Tuning a helical minibinder against a Caldivirga sterol-binding domain

The site on this sterol-binding domain protein from Caldivirga posed a familiar chemical problem: greasy side chains, which favor burial, lay among charged ones, which need water or a polar partner. A binder of 68 residues had to accommodate both with two helices. All structures and binding changes described here were computed, and none was observed in an experiment.

Target sequence: MDLRYLSMSTSNDPYALIEAKVKEAEKLLSNVKGVKVFQFKGNDYEPFYVMVNNGSLTINKGIHSNPTLTIQVSGDVLAKLLNGQMDPVQAYLSGLIRLSGDLMEAMTLVSLITH

Starting binder: SELTEEEIKEIIKKIRSQAKRFEKEIEKRLKKEKGMSKEERRELIAGALAIALFISAIRIISEIKKRN

Structure prediction before any mutation:
């Protein structure tokens, strides 16, 4: 058994996993204008949100008053997704991830990264 | 250490490739769902693609940083 995989599989704090990559992810978002707020909620972790503010990226504990998109997902599932242990498309289509809010605003972020 | 411009271009290229793959996979699976309007399908594809690409971007950044 590879000890590196054991160490990664025991990391199940999705806030920490995303926070570790915030500076790098920010460089992909330099063209994003305005404020976008992606709220994460689940029963097994403190809610947190990722805010894109005119190209700046921050991560914050708590619940934002007006999120662009709310992602309802358990911390166990989110950690597995971030660690590459679960297919994100399958998880969404199976109902493990529920989205609410402005899905077209979420796609604006994606298209700016992909174009 | 910081990502170079070459690494940023590589990340973006990989994300674009994943977007094409995910969109086709999502469309294939959603065509099996009866009673879904064209608008409902488009919104579900957009949502699934957005979260799948967000997750993939974090993982691709991690992989490229690990090489350095």
């Amino acid at each position: 058994m590879d000890l590196r995989y054991l160490s990664m599989s025991t990391s199940n704090d999705p806030y920490a996993l995303i926070e570790a990559k915030v500076k790098e992810a920010e460089k992909l978002l330099s063209n994003v204008k305005g404020v976008k707020v992606f709220q994460f909620k689940g029963n097994d972790y403190e809610p947190f949100y990722v805010m894109v503010n005119n190209g700046s990226l921050t991560i914050n504990k708590g619940i934002h008053s007006n999120p662009t998109l709310t992602i309802q997902v358990s911390g166990d599932v989110l950690a597995k997704l971030l660690n590459g242990q679960m297919d994100p498309v399958q998880a969404y289509l199976s109902g493990l991830i529920r989205l609410s809010g402005d899905l077209m605003e979420a796609m604006t972020l994606v298209s700016l990264i992909t174009h | 250490s910081e990502l170079t411009e070459e690494e940023i271009k590589e990340i973006i290229k990989k994300i674009r490739s994943q977007a094409k793959r995910f969109e086709k996979e999502i469309e294939k699976r959603l065509k099996k769902e009866k009673g879904m309007s064209k608008e409902e399908r488009r919104e579900l594809i957009a949502g699934a693609l957005a979260i799948a690409l967000f997750i993939s971007a974090i993982r691709i950044i991690s992989e490229i940083k690990k090489r350095n």

Each variant was made from, and compared with, the template, meaning the best design up to that point. Edits always refer to binder residues.

The Ile58→Leu variant, modelled in complex with the target, was seemingly a stronger binder, and it became the template. In the second helix, both side chains packed against target Lys21 and Leu82. Nearby, binder Ser62 gained a hydrogen bond to target Lys21, while other contacts came and went. Leucine branches farther from the backbone than isoleucine, which may have let the helix settle more comfortably.

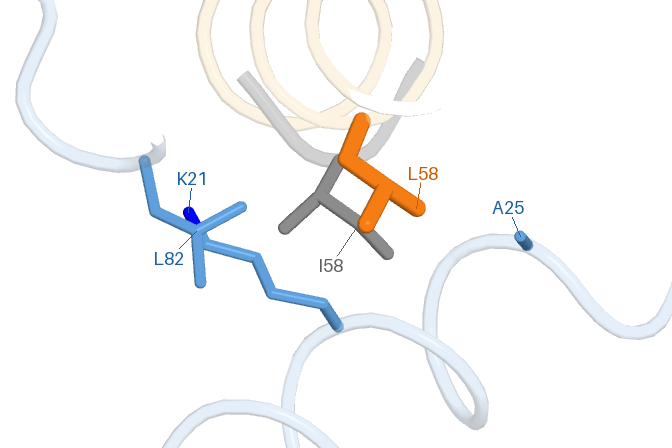
Ile58→Leu beside target Lys21, Ala25 and Leu82, with the old side chain gray, the new one orange and target residues blue. Only one of the repeated predictions is pictured each time, with dashes for its possible hydrogen bonds; the text follows the consensus of the predictions, so the two can differ.

Phe22→Met + Leu44→Val left the predicted hold on the target far looser. In the template, Phe22 of the first helix lay against target Val89, and Leu44 of the second grazed target Tyr92. The variant could not be placed reliably, so the cost of losing the ring could not be separated from that of shortening the leucine.

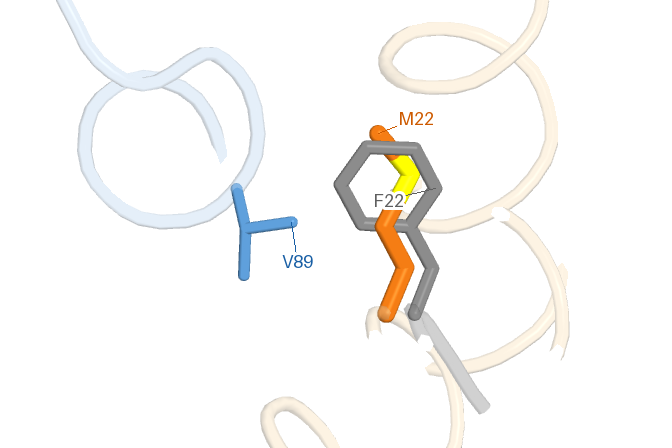
Phe22→Met near target Val89.

Against the template, Leu49→Ile + Ala50→Tyr likely lost on binding by a wide margin. Both original residues, in the second helix, rested on target Met107, and the variant had no trustworthy binding arrangement. Tyrosine may have been too bulky for an alanine's space, but the neighboring edit could also have been responsible.

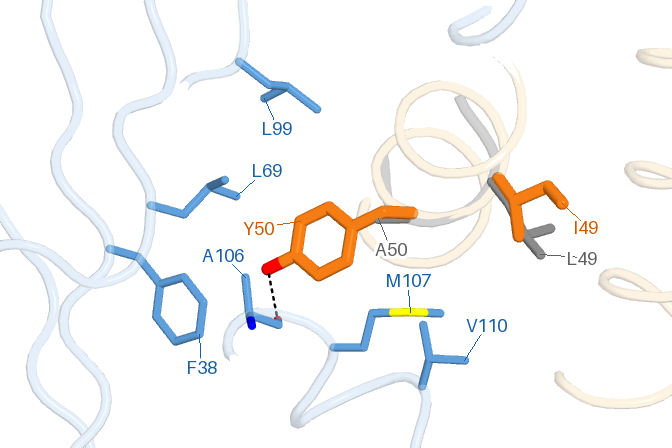
Leu49→Ile + Ala50→Tyr among target residues including Leu99, Ala106, Met107 and Val110.

The complex with the Arg16→Gln + Gly47→Ala variant was predicted to bind far less tightly than the template, and its geometry was uncertain. From the first helix, Arg16 had hydrogen-bonded to the backbone of target Thr114 and His115. Gly47, in the second, had skimmed target Tyr92, Leu99 and Leu103. Glutamine's shorter reach or alanine's added methyl could each have disturbed the fit.

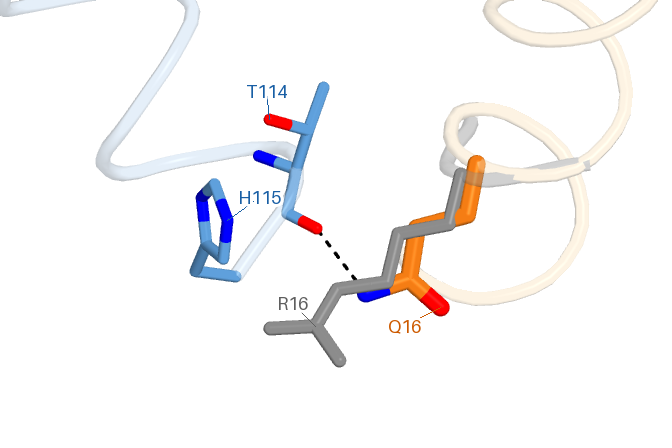
Arg16→Gln near target Thr114 and His115.

The Ile26→Ala variant was seemingly a much weaker binder in the model. Isoleucine in the first helix had packed against target Val89, whereas alanine only brushed Val89 and Leu93. Binder Arg16 also lost its hydrogen bond to target His115. A methyl group probably left too much of this greasy patch uncovered, despite a new contact between binder Ala48 and target Leu93.

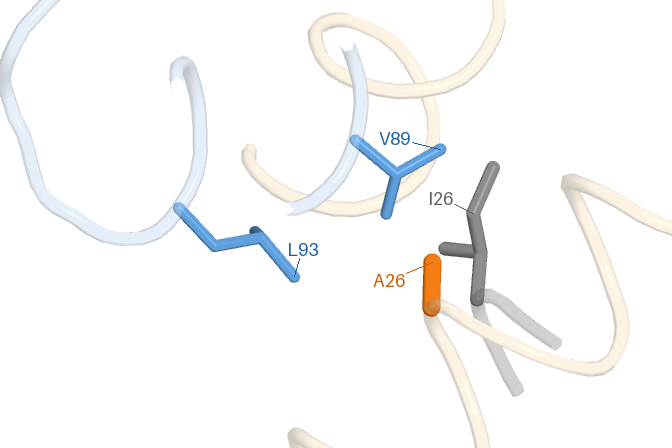
Ile26→Ala beside target Val89 and Leu93.

Arg29→Phe + Ile61→Val made the computed hold far tighter, and both edits entered the template. Arg29, in the first helix, had formed a salt bridge with target Asp87 and a hydrogen bond with Gln90, while lying on Val89 and Leu93. Phenylalanine kept only Leu93, a natural partner for a nonpolar ring, and binder Arg21 took up the bridge to Asp87. In the second helix, Val61 retained target Glu24 and Ala25 but let go of Leu28. Neither edit was tested alone, so the credit belonged to the pair.

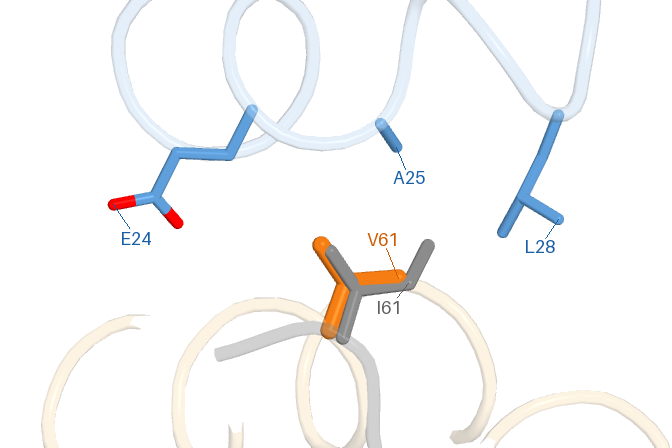
Ile61→Val beside target Glu24, Ala25 and Leu28.

Leu3→Arg + Arg59→Lys likely lost heavily to this template on binding. Leu3, in the opening loop, had lightly touched target Glu24, Lys27 and Leu28. Arginine found no lasting partner, and binder Glu2 lost its salt bridge to target Lys27, perhaps because of the added positive charge. In the second helix, Lys59 packed on target Leu82 and Gly84 just as arginine had, so its contacts revealed nothing about its share of the loss.

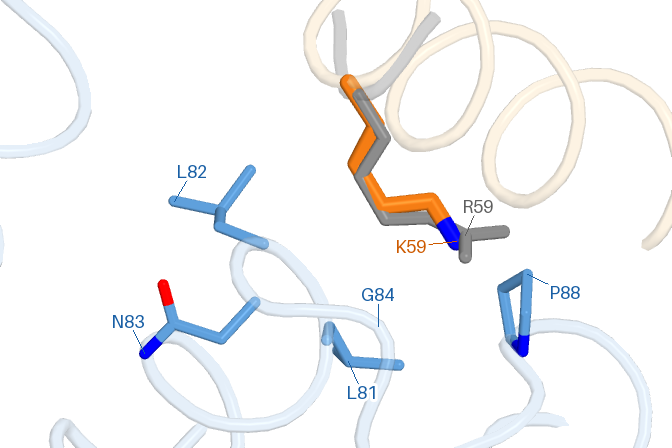
Arg59→Lys beside target Leu82, Asn83 and Gly84.

The complex with the Leu49→Val variant was expected to bind much less tightly than the template. Leu49 had no persistent target contact in this template, and valine actually gained one with Met107. However, binder Glu25 lost its packing against target Val89 and Gln90. Valine and the earlier isoleucine both branch next to the backbone, which helices tolerate less well than leucine, so the problem may have lain within the binder.

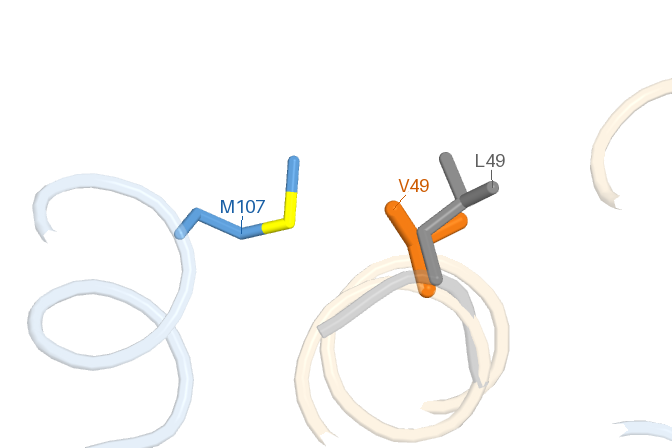
Leu49→Val near target Met107.

The Ala48→Trp + Ile55→Tyr variant appeared, when modelled, to be a far weaker binder. In the second helix, Ala48 had packed against target Tyr92 and Ile55 against target Leu81. No dependable complex emerged with the large rings in place. Crowding was a plausible cause, at either position or both.

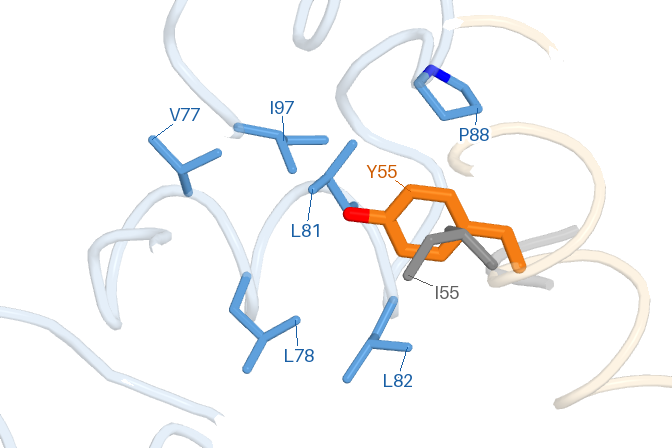
Ile55→Tyr, with the variant overlaid on the earlier design's pose, near target Leu78, Leu81, Leu82 and Pro88.

Leu3→Val + Glu43→Leu loosened the predicted hold. The backbone of Val3 hydrogen-bonded to target Lys27, and Leu43, in the second helix, packed on target Leu103, which glutamate had only skirted. Meanwhile, binder Glu2 lost its bridge to target Lys27, and binder Ser62 its packing on target Lys21. This mixture of gains and losses did not clearly explain the decline.

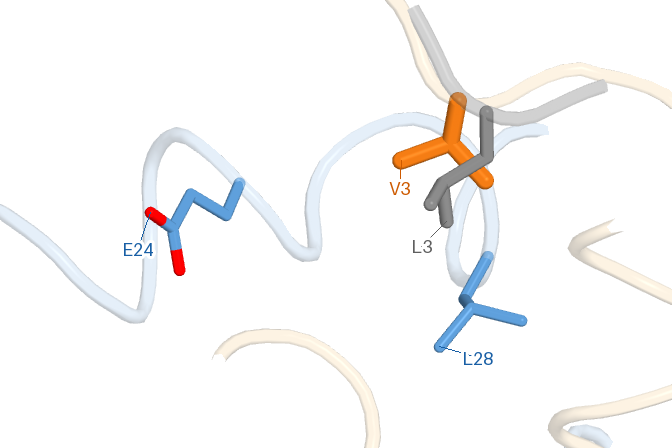
Leu3→Val near target Glu24 and Leu28.

Against the template, Phe22→Glu + Ile55→Val likely lost a great deal of binding. Phe22 had covered target Pro88 and Val89; glutamate instead put a negative charge near target Asp87, whose salt bridge with binder Arg21 disappeared. Val55 kept target Leu81 and added Pro88. Repulsion and lost packing at position 22 were the likelier explanation, though the edits were not separated.

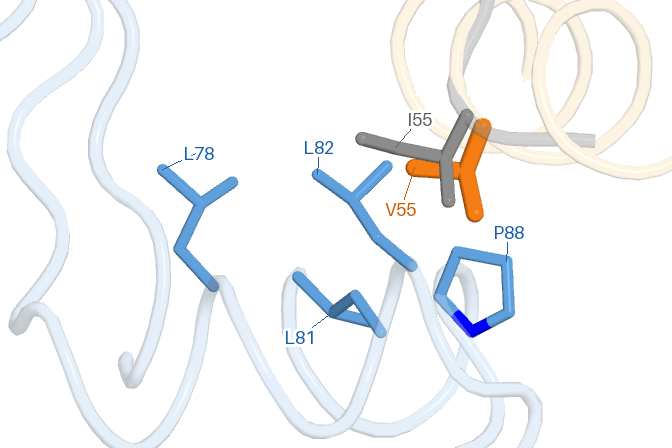
Ile55→Val beside target Leu78, Leu81, Leu82 and Pro88.

The complex with the Ile11→Tyr + Glu25→Ala variant was computed to bind far less tightly, with no reliable placement of the binder. Both positions lay in the first helix. Ile11 had rested on target Leu28, while Glu25 had packed on target Val89 and Gln90 and hydrogen-bonded to the latter. Alanine removed a like charge near target Asp87, but any relief may have been outweighed by lost contacts or by tyrosine's bulk.

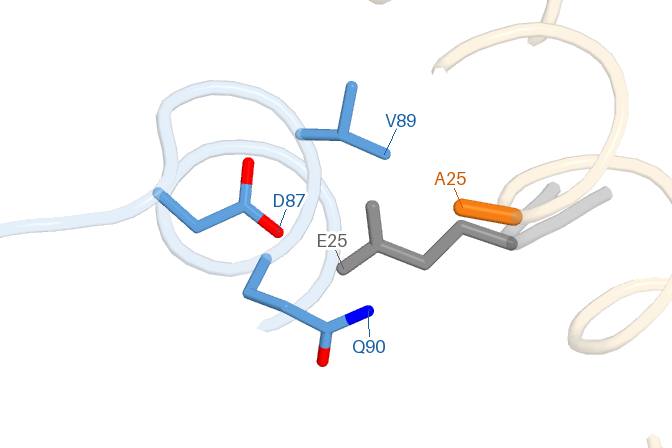
Glu25→Ala near target Asp87, Val89 and Gln90.

The Phe22→Leu variant was seemingly a much weaker binder in its modelled complex. Where the ring had covered target Pro88 and Val89, leucine scarcely reached Val89, and binder Glu25 lost its hydrogen bond to target Gln90. This edit stood alone and suggested that being greasy was not enough. A need for the broad ring would also fit the methionine and glutamate variants.

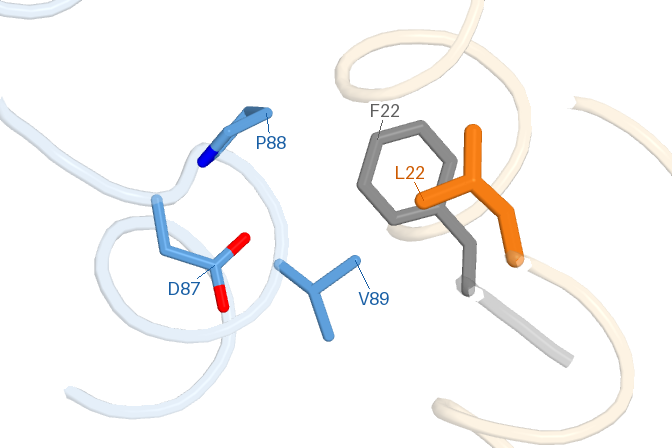
Phe22→Leu beside target Asp87, Pro88 and Val89.

Ile15→Leu + Ser62→Glu tightened the predicted hold, and the pair was carried forward. Leu15, in the first helix, kept isoleucine's contact with target Ile113. In the second, Glu62 replaced serine's hydrogen bonds to target Lys21 and Glu24 with a salt bridge to Lys21. Binder Leu58 also reached target Val22, and binder Arg16 and Arg59 gained hydrogen bonds to the target backbone. The new charge pair plausibly helped, but was not tested alone. Binder Glu2 again lost its bridge to target Lys27, suggesting that this contact was dispensable.

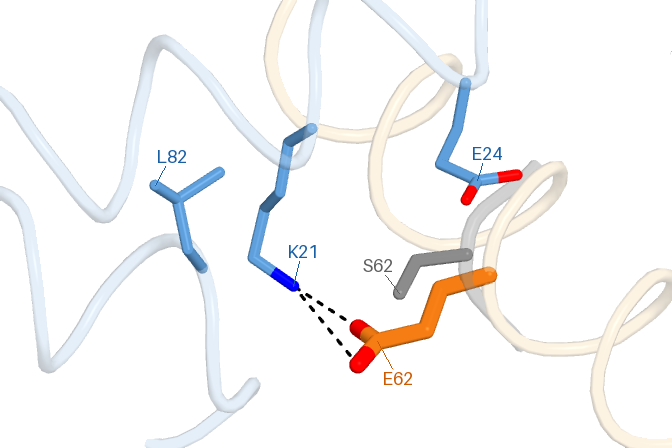
Ser62→Glu near target Lys21, Glu24 and Leu82.

Glu5→Asp likely tied with the template on binding and was not kept. Glutamate, early in the first helix, had no stable partner, whereas aspartate formed a salt bridge with target Lys27. Such a bridge may gain little when both charges are already well served by water.

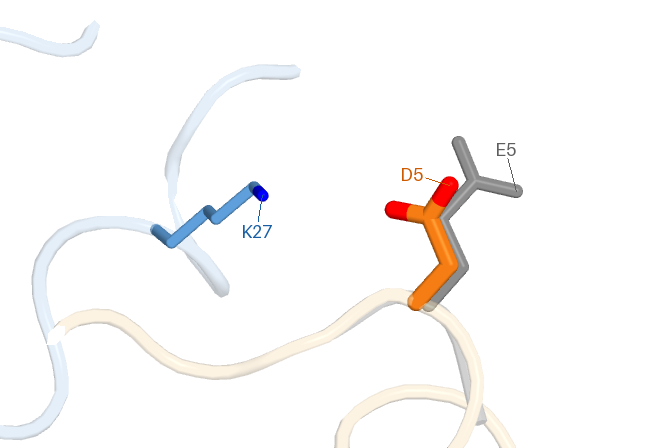
Glu5→Asp near target Lys27.

The complex with the Glu5→Asp + Ala46→Met variant was predicted to bind about as tightly as the template, which stayed in place. The bridge to target Lys27 reappeared, and Met46, in the second helix, added target Met104 to alanine's contact with Met107. Binder Arg16 lost its hydrogen bond to target His115.

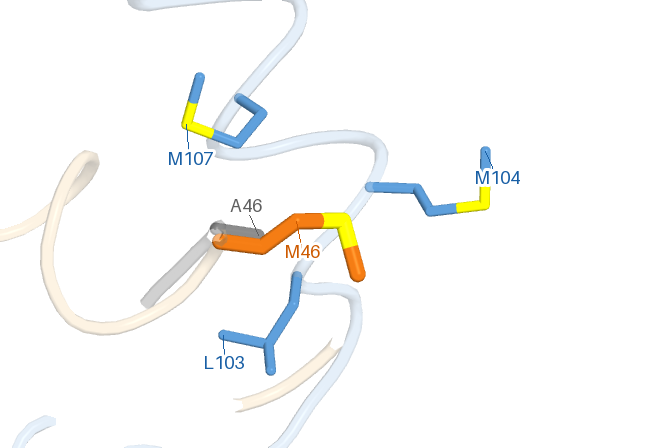
Ala46→Met, from the paired variant, beside target Leu103, Met104 and Met107.

The Ala46→Met variant, modelled on its own, was seemingly no different as a binder and was also set aside. Methionine packed against target Leu103, Met104 and Met107, so there was room for it. The cost of ordering a flexible side chain may have offset the extra burial.

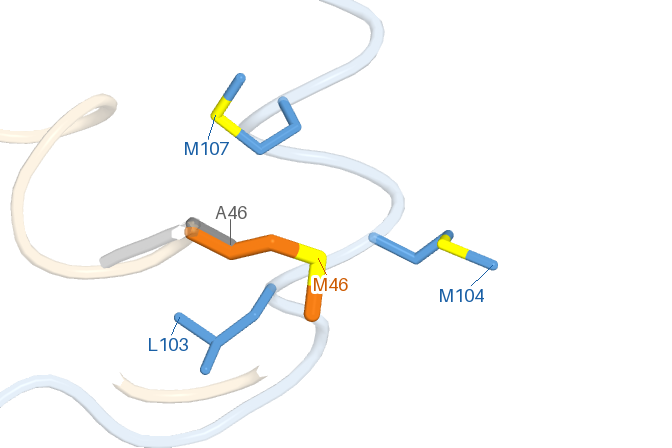
Ala46→Met alone, beside target Leu103, Met104 and Met107.

The best design overall carried Ile15→Leu + Arg29→Phe + Ile58→Leu + Ile61→Val + Ser62→Glu. It was predicted to bind far better than the starting design, with a confidently modelled interface.

Final binder: SELTEEEIKEIIKKLRSQAKRFEKEIEKFLKKEKGMSKEERRELIAGALAIALFISALRIVEEIKKRN

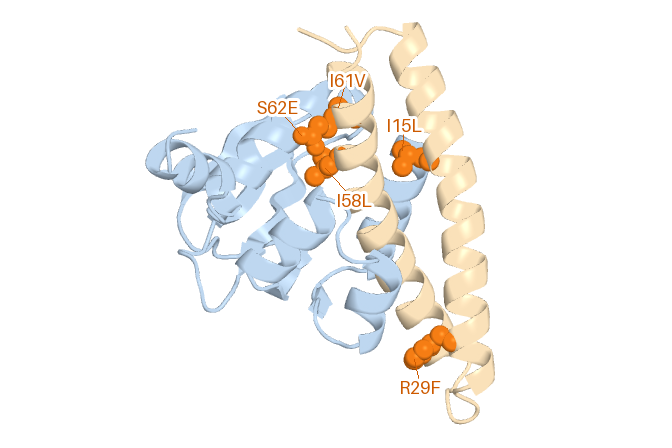
The whole final complex, with the target pale blue, the binder pale orange and side chains that differ from the start as orange spheres.

For this target, the predictions favored well-fitted nonpolar side chains. The clearest single-edit evidence supported the binder's Phe22 ring over target Pro88 and Val89, Ile26 rather than alanine, leucine rather than valine at 49, and Leu58 against target Lys21, Val22 and Leu82. Phe29 on target Leu93 and Val61 by target Ala25 were favored as a pair. Binder Ile11, Leu15, Ala48, Ile51 and Ile55 supplied further packing on target Leu28, Ile113, Tyr92, Ile97 and Leu81, respectively.

The favored design also matched polar groups, with binder Glu62 facing target Lys21, binder Arg21 facing target Asp87, and binder Arg16 and Arg59 bonding to the target backbone. The predictions argued against smaller or acidic residues at 22 and, less certainly because those edits came in pairs, against large rings at 11, 48, 50 and 55. Extra contacts from positions 5 and 46 brought no predicted benefit.